The binder covered a surface of the copper chaperone PCu(A)C, from the Bacteroidota/Chlorobiota group, that was built mostly of strands. Several methionines lay there among polar and charged side chains, alongside backbone groups available for hydrogen bonding.

Target sequence: MAPSTPEVAELTATITDDAFVVDGAWARVGMQGGMSAAYFTISNGLDQDDVLLGATSSVAQATEVHETYDAGEGMMGMRERESLPIAANSLTEFRQGGLHVMFLRLTEELSEGDEVQFTLEFENAGDVTVTAPVRMR

Starting sequence of the 80-residue minibinder: MKVKELDKEKEYIFALNFDEDGDPEAGPFVTVKMTKKEALKLKKKLEKAGIKARMFIPESSSGYDSDDEELEKLVEKLLK

This is the structural model for those sequences.
Amino acid sequence: MAPSTPEVAELTATITDDAFVVDGAWARVGMQGGMSAAYFTISNGLDQDDVLLGATSSVAQATEVHETYDAGEGMMGMRERESLPIAANSLTEFRQGGLHVMFLRLTEELSEGDEVQFTLEFENAGDVTVTAPVRMR
Amino acid sequence: MKVKELDKEKEYIFALNFDEDGDPEAGPFVTVKMTKKEALKLKKKLEKAGIKARMFIPESSSGYDSDDEELEKLVEKLLK
């Protein structure tokens, strides 16, 4: 009989070897006509660099990759990232106050308990469709 | 771009978000044309008043617009 050892659940994101995975996705509640955002982790467990080229979704008039950053003096900046390198064997975190997918001018209300679907376009991995639960946080 | 790179004599469009939980990517937003000095003063007034707001330097592609008339009036009053 082969012994088996139960795996301990990881509380932090880890790279999935030999796979390209978008994991841990969620989206913030938002009103129709307003803005909202989605957050997730990209695990590039391949030996090949990739590039995130953009995002699309039917839930907003525009869907863009953005980055919130510290502009000094207690002020923030926010800029669109037209592309984002996703290095081989890396984790890239999209989090509040950092990288995120921005939904501009929502075509519908996003309420807690809903799901939202969006597609990330990668140069090498291609289109990756993500379904994310909507929540306050 | 950093705040220190802003010209002291020039007006810029700053954005404020007023999310009660401090989420920088959530609204409502107010945009205000003002100088760097005016923006820093407004920031201090908001902090002193206990009003949760985050101030942004809009990037050219950010697309921020004011979306709350009552908050817009509050901001105008504080700038006085």

Each step made one or two changes to the parent sequence, meaning the best binder design so far, and was judged against it. All structures and binding effects described here were computed, and only experiments could confirm them.

## Step 1: F29Y

F29Y left predicted affinity about level, and the parent sequence was kept. On the binder's second strand, phenylalanine and tyrosine both rested against target M35, so the added hydroxyl apparently contributed little to this nonpolar contact.

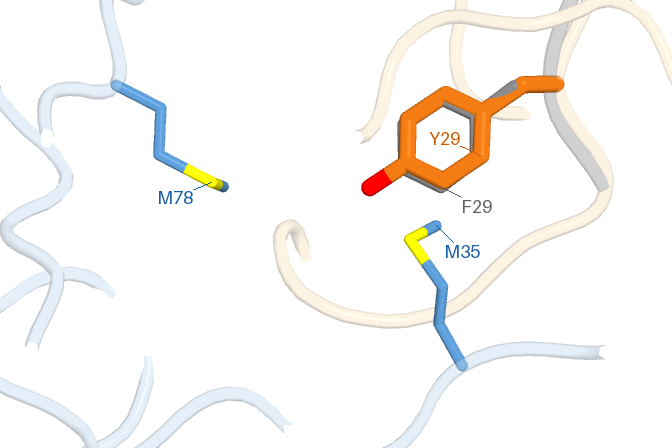
F29Y beside target M35 and M78, with the old side chain in gray, the new one in orange and target residues in blue. Throughout, dashed lines are the polar contacts of just the one model drawn; the text follows the consensus of the predictions, so the two can differ.

## Step 2: R54K

R54K was computed to be neutral and was not adopted. This residue on the binder's third strand only grazed target M76 in either form, and the swap preserved the positive charge.

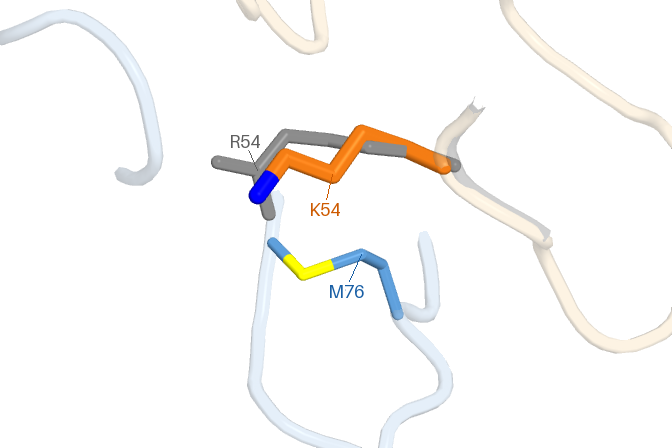
R54K shown with target M76.

## Step 3: V3N and E59R

Together, V3N and E59R caused a large predicted loss and were discarded. Both lay in binder loops. V3 had touched target A71, E73 and M75 and shared a backbone hydrogen bond with A71, while E59 had leaned on target M78. The variant could not be placed reliably on the target, leaving its contacts unknown and neither change individually to blame.

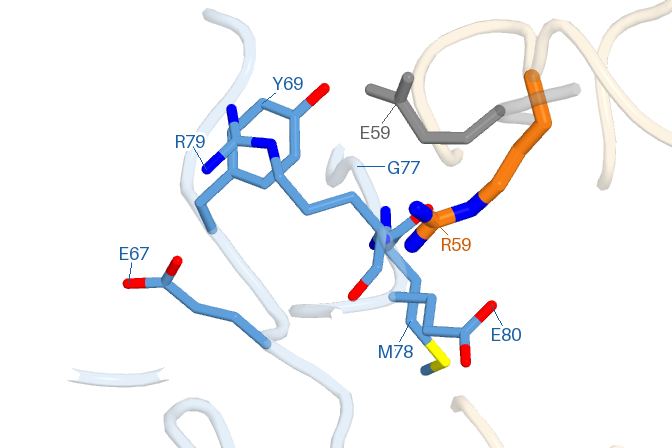
E59R overlaid on the parent's pose, near target Y69, M78, R79 and E80.

## Step 4: F14M

With F14M, predicted affinity fell sharply, so the parent sequence stood. F14, on the binder's first strand, had pressed against target M75, and the variant had no dependable binding arrangement. Methionine is also hydrophobic, but its flexible chain may have been a poor substitute for a rigid ring in seating M75 or supporting the binder's fold.

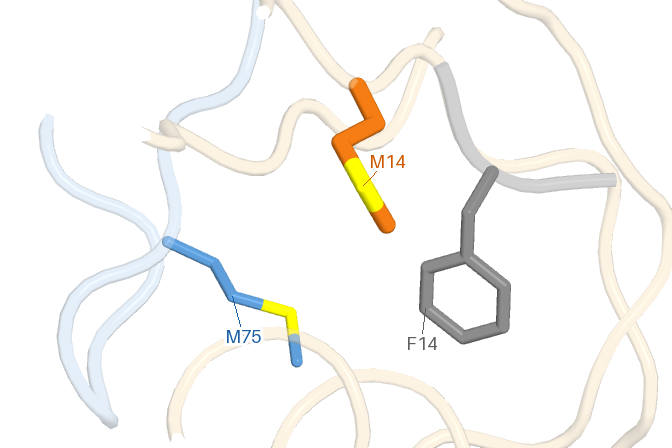
F14M superimposed on the parent's pose, beside target M75.

## Step 5: F14L and L40Y

Pairing F14L with L40Y made the design far less likely to bind, by the model, and both were dropped. Binder F14 and L40, the latter on the first helix, had each contacted target M75. No trustworthy complex emerged afterward. Reshaping the surroundings of that methionine was a plausible cause, though this step could not separate the changes.

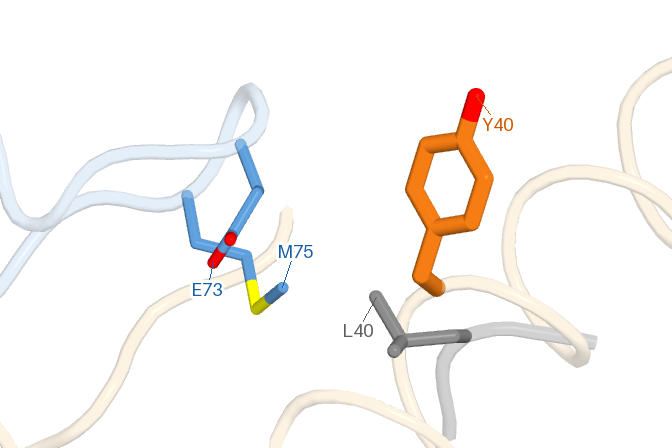
L40Y with target E73 and M75.

## Step 6: E25L

E25L brought neither a predicted gain nor a loss and was set aside. In its binder loop, E25 had hydrogen-bonded to target Y39, T68 and the G97 backbone while lying against Q96, H100 and M102. Leucine instead met target M78, H100 and M102, and its backbone bonded to R28. Elsewhere, binder L40 reached target E73 and binder F56 left target G77. The new contacts may have offset the lost polar ones.

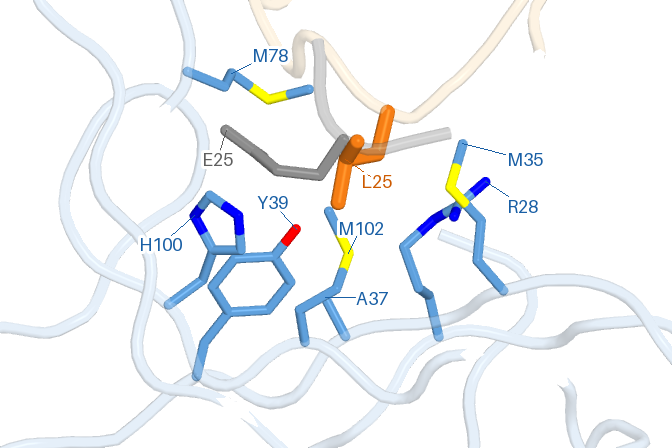
E25L among target R28, Y39, M78, H100 and M102.

## Step 7: S62D

The modelled interface fared about the same with S62D, so serine stayed. This binder loop residue had only brushed target H66, and aspartate found no steady partner to make use of its charge.

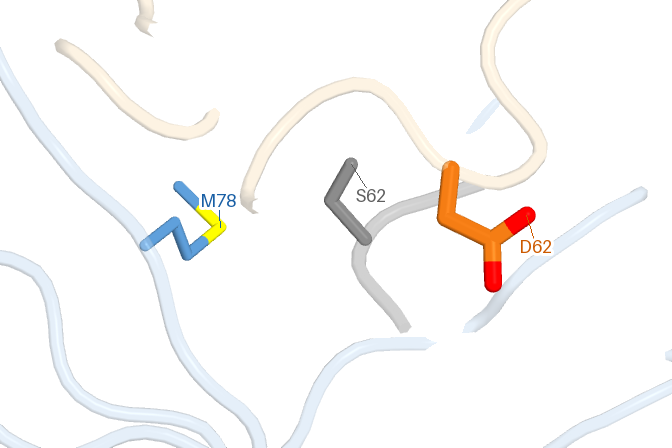
S62D shown with target M78.

## Step 8: F14L

F14L alone was computed to be highly unfavorable and was rejected. Without the ring that had met target M75, the binder again had no convincing placement. F14L was thus sufficient for a loss like that in step 5. Since methionine had also failed, hydrophobicity alone seemed inadequate at this position.

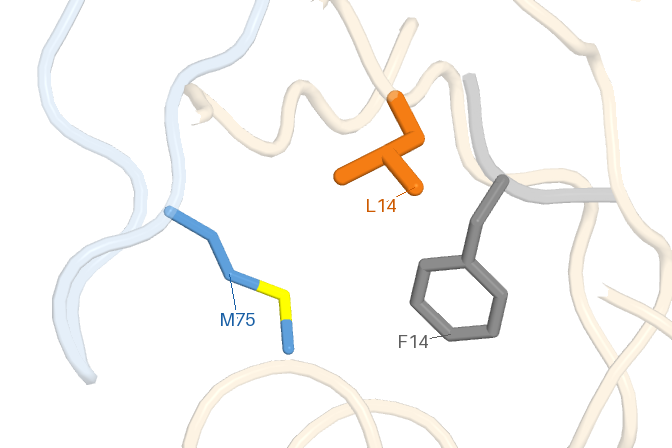
F14L laid over the parent's pose, next to target M75.

## Step 9: D23N

D23N produced a steep predicted loss and was not kept. Binder D23, in a loop, had formed a salt bridge with target R28 and a hydrogen bond with Q96; the variant's position on the target was uncertain. Asparagine has nearly the same shape but no charge, suggesting that the salt bridge mattered.

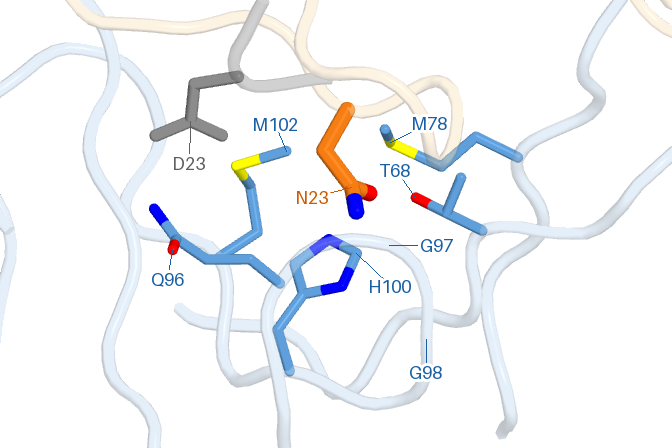
D23N overlaid on the parent's pose, with target T68, Q96, G97 and H100.

## Step 10: K2A and D21G

Predicted affinity held steady after K2A and D21G, and the parent sequence remained. Binder K2 had hydrogen-bonded to the target D70 backbone and rested on A71, which alanine scarcely reached. Binder D21 had only skimmed target R28, and glycine made no lasting contact. Both loop side chains appeared dispensable in this parent.

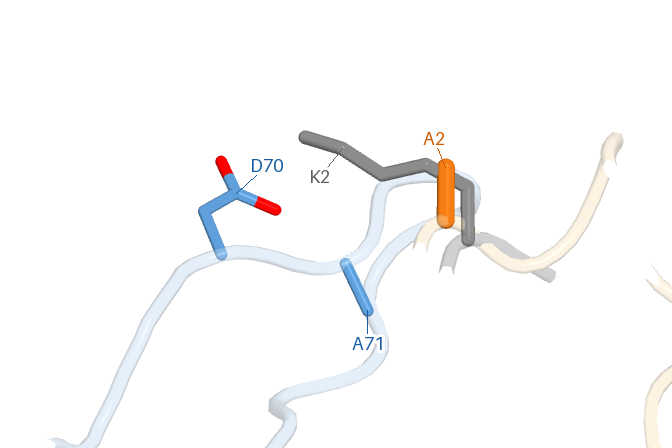
K2A beside target D70 and A71.

## Step 11: M55P and I57T

The combination of M55P and I57T was neutral by the model and went no further. Both third-strand positions kept their contact with target M75 and their backbone hydrogen bonding to M76, although position 57 lost A71. Binder Y12 gained contact with target M75, and binder K36 formed a salt bridge with target E73. These gains may have balanced the release of binder M1 and K2 from target Y69, D70 and A71.

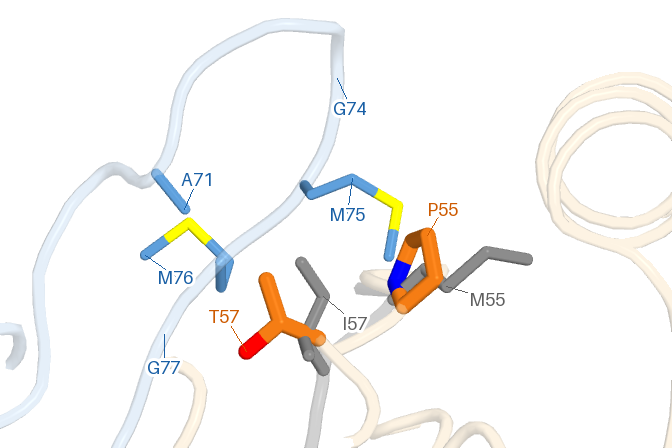
M55P and I57T with target A71, M75 and M76.

## Step 12: M1D and F56Y

M1D with F56Y made little difference to predicted affinity, and neither was retained. Binder position 1 lost its backbone hydrogen bond to target Y69 and put a negative charge near E73. Binder Y56 covered target M76, G77 and M78 just as phenylalanine had. Binder K2 traded its earlier contacts for a backbone bond to target A71 and approached the like-charged R79, while binder P24 shifted from target T68 to Q96. A mobile terminus may have softened the repulsions.

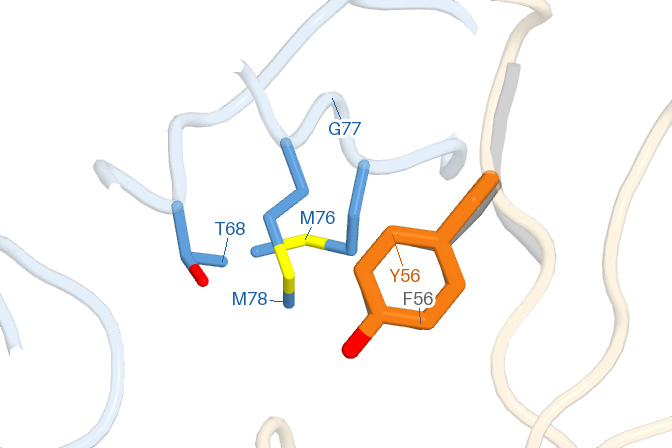
F56Y against target T68, M76, G77 and M78.

## Step 13: L40W and F56Q

With L40W and F56Q, the modelled interface improved, and both entered the parent sequence. The larger tryptophan on the binder's helix kept contact with target M75 and extended to E73. Binder Q56 still met target M76 and M78 but no longer G77.

Nearby, binder I57 and E59 gained backbone hydrogen bonds to target M78, and binder P58 settled against it. Binder K43 left target G74, and binder M55 lost its backbone bond to target M76. Fuller packing and shifted backbone pairing could explain the gain, but neither change was tested alone.

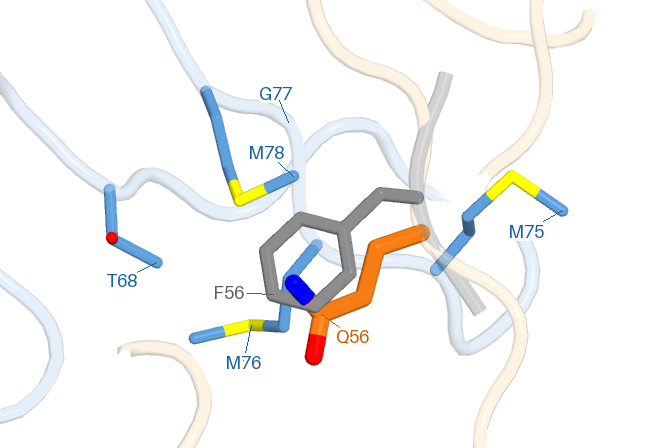
F56Q alongside target M75, M76, G77 and M78.

## Step 14: Y64L

Y64L gave a large predicted gain and was carried forward. In the new parent, this binder loop tyrosine had touched target M35, H66 and M78 and hydrogen-bonded to H66. Leucine touched only M35.

However, binder D19 regained a salt bridge with target R28, binder S61 bonded to the target E80 backbone, and binder S62 moved against target M78 as binder Q56, I57 and P58 let go of it. The smaller side chain may have allowed the loop to settle more comfortably, a benefit that its own contacts would not reveal.

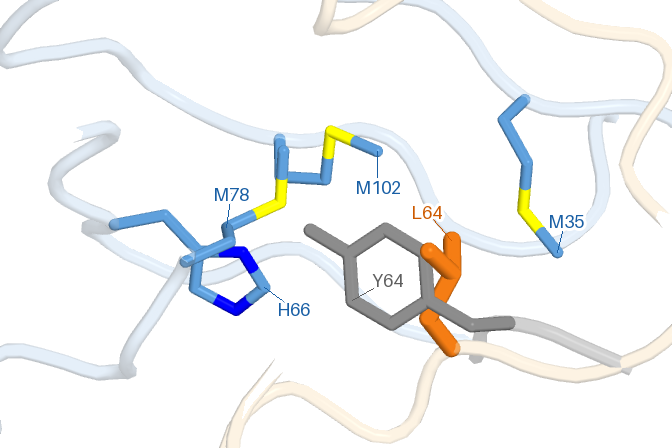
Y64L among target M35, H66, M78 and M102.

## Step 15: D23W and P24S

After D23W and P24S, the modelled interface deteriorated badly, and the pair was rejected. Binder W23 lay against target Q96 and G97 without aspartate's salt bridge to R28 or hydrogen bond to Q96. Binder position 24 exchanged contact with target T68 for a hydrogen bond to R28. Despite some new contacts elsewhere, salt bridges from binder D21 and E59 to target R137 and R79, respectively, also disappeared. The result fitted a need for charge at position 23, although losing the rigid proline may have contributed.

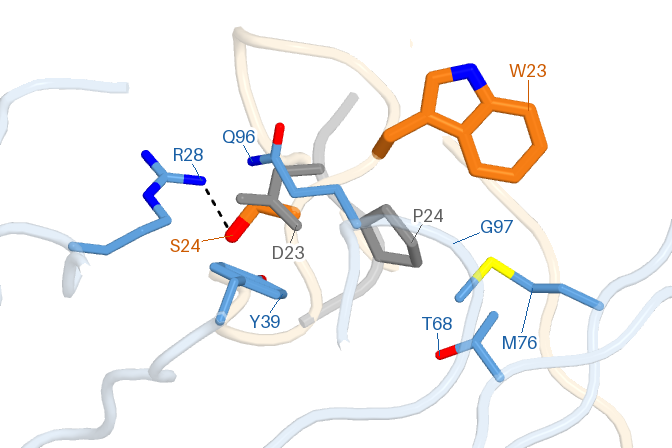
D23W and P24S with target R28, T68, Q96 and G97.

## Step 16: E59L and L64I

Combining E59L and L64I sent predicted affinity far down, leaving the parent sequence in place. Binder E59 had formed a salt bridge with target R79, a hydrogen bond with Y69 and a backbone bond with M78; leucine merely grazed M78. Binder I64 still met target M35. Binder I57 regained its backbone bond to target M78, but binder S61, S62 and S66 lost their respective contacts with target E80, M78 and R105. Removing glutamate plausibly unseated the loop, though isoleucine's different branching could not be excluded as a cause.

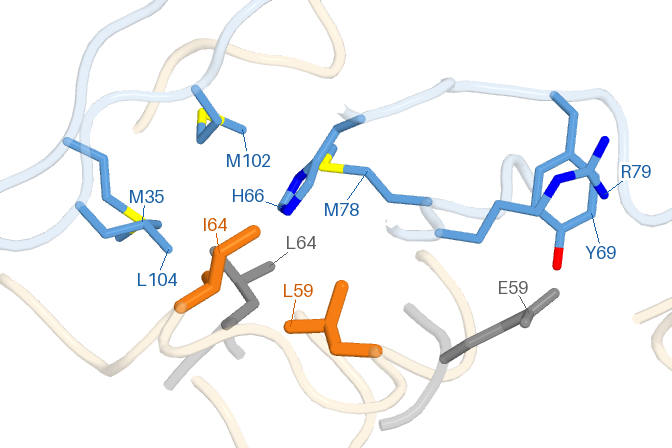
E59L and L64I near target M35, Y69, M78 and R79.

## The resulting design

The best design carried L40W, F56Q and Y64L and was far more likely to bind than the starting sequence, by the model.

Final sequence: MKVKELDKEKEYIFALNFDEDGDPEAGPFVTVKMTKKEAWKLKKKLEKAGIKARMQIPESSSGLDSDDEELEKLVEKLLK

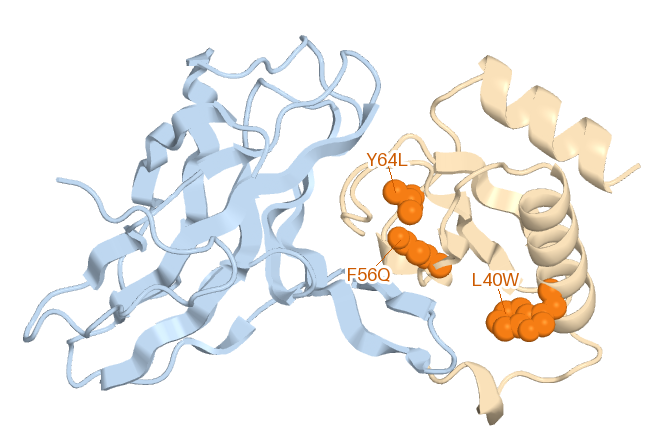
The whole final complex, with the target in pale blue, the binder in pale orange and the changed side chains as orange spheres.

The predictions favored a nonpolar cluster around target M75, built from binder V3, F14, W40, M55 and I57, with backbone hydrogen bonds to target A71, M76 and M78. Tryptophan at binder position 40 was favored jointly with glutamine at 56, and leucine was preferred to tyrosine at 64, beside target M35. They also favored acidic residues facing the target's arginines: binder D23 opposite R28 and, on evidence from paired changes only, binder E59 opposite R79.

Binder positions 1, 2, 21, 25, 29, 54, 55, 57 and 62 tolerated the substitutions tried, without predicted benefit. By the model, the changes to avoid were replacing the F14 ring with a nonaromatic side chain, removing the charge of D23 and, less certainly, giving up glutamate at 59.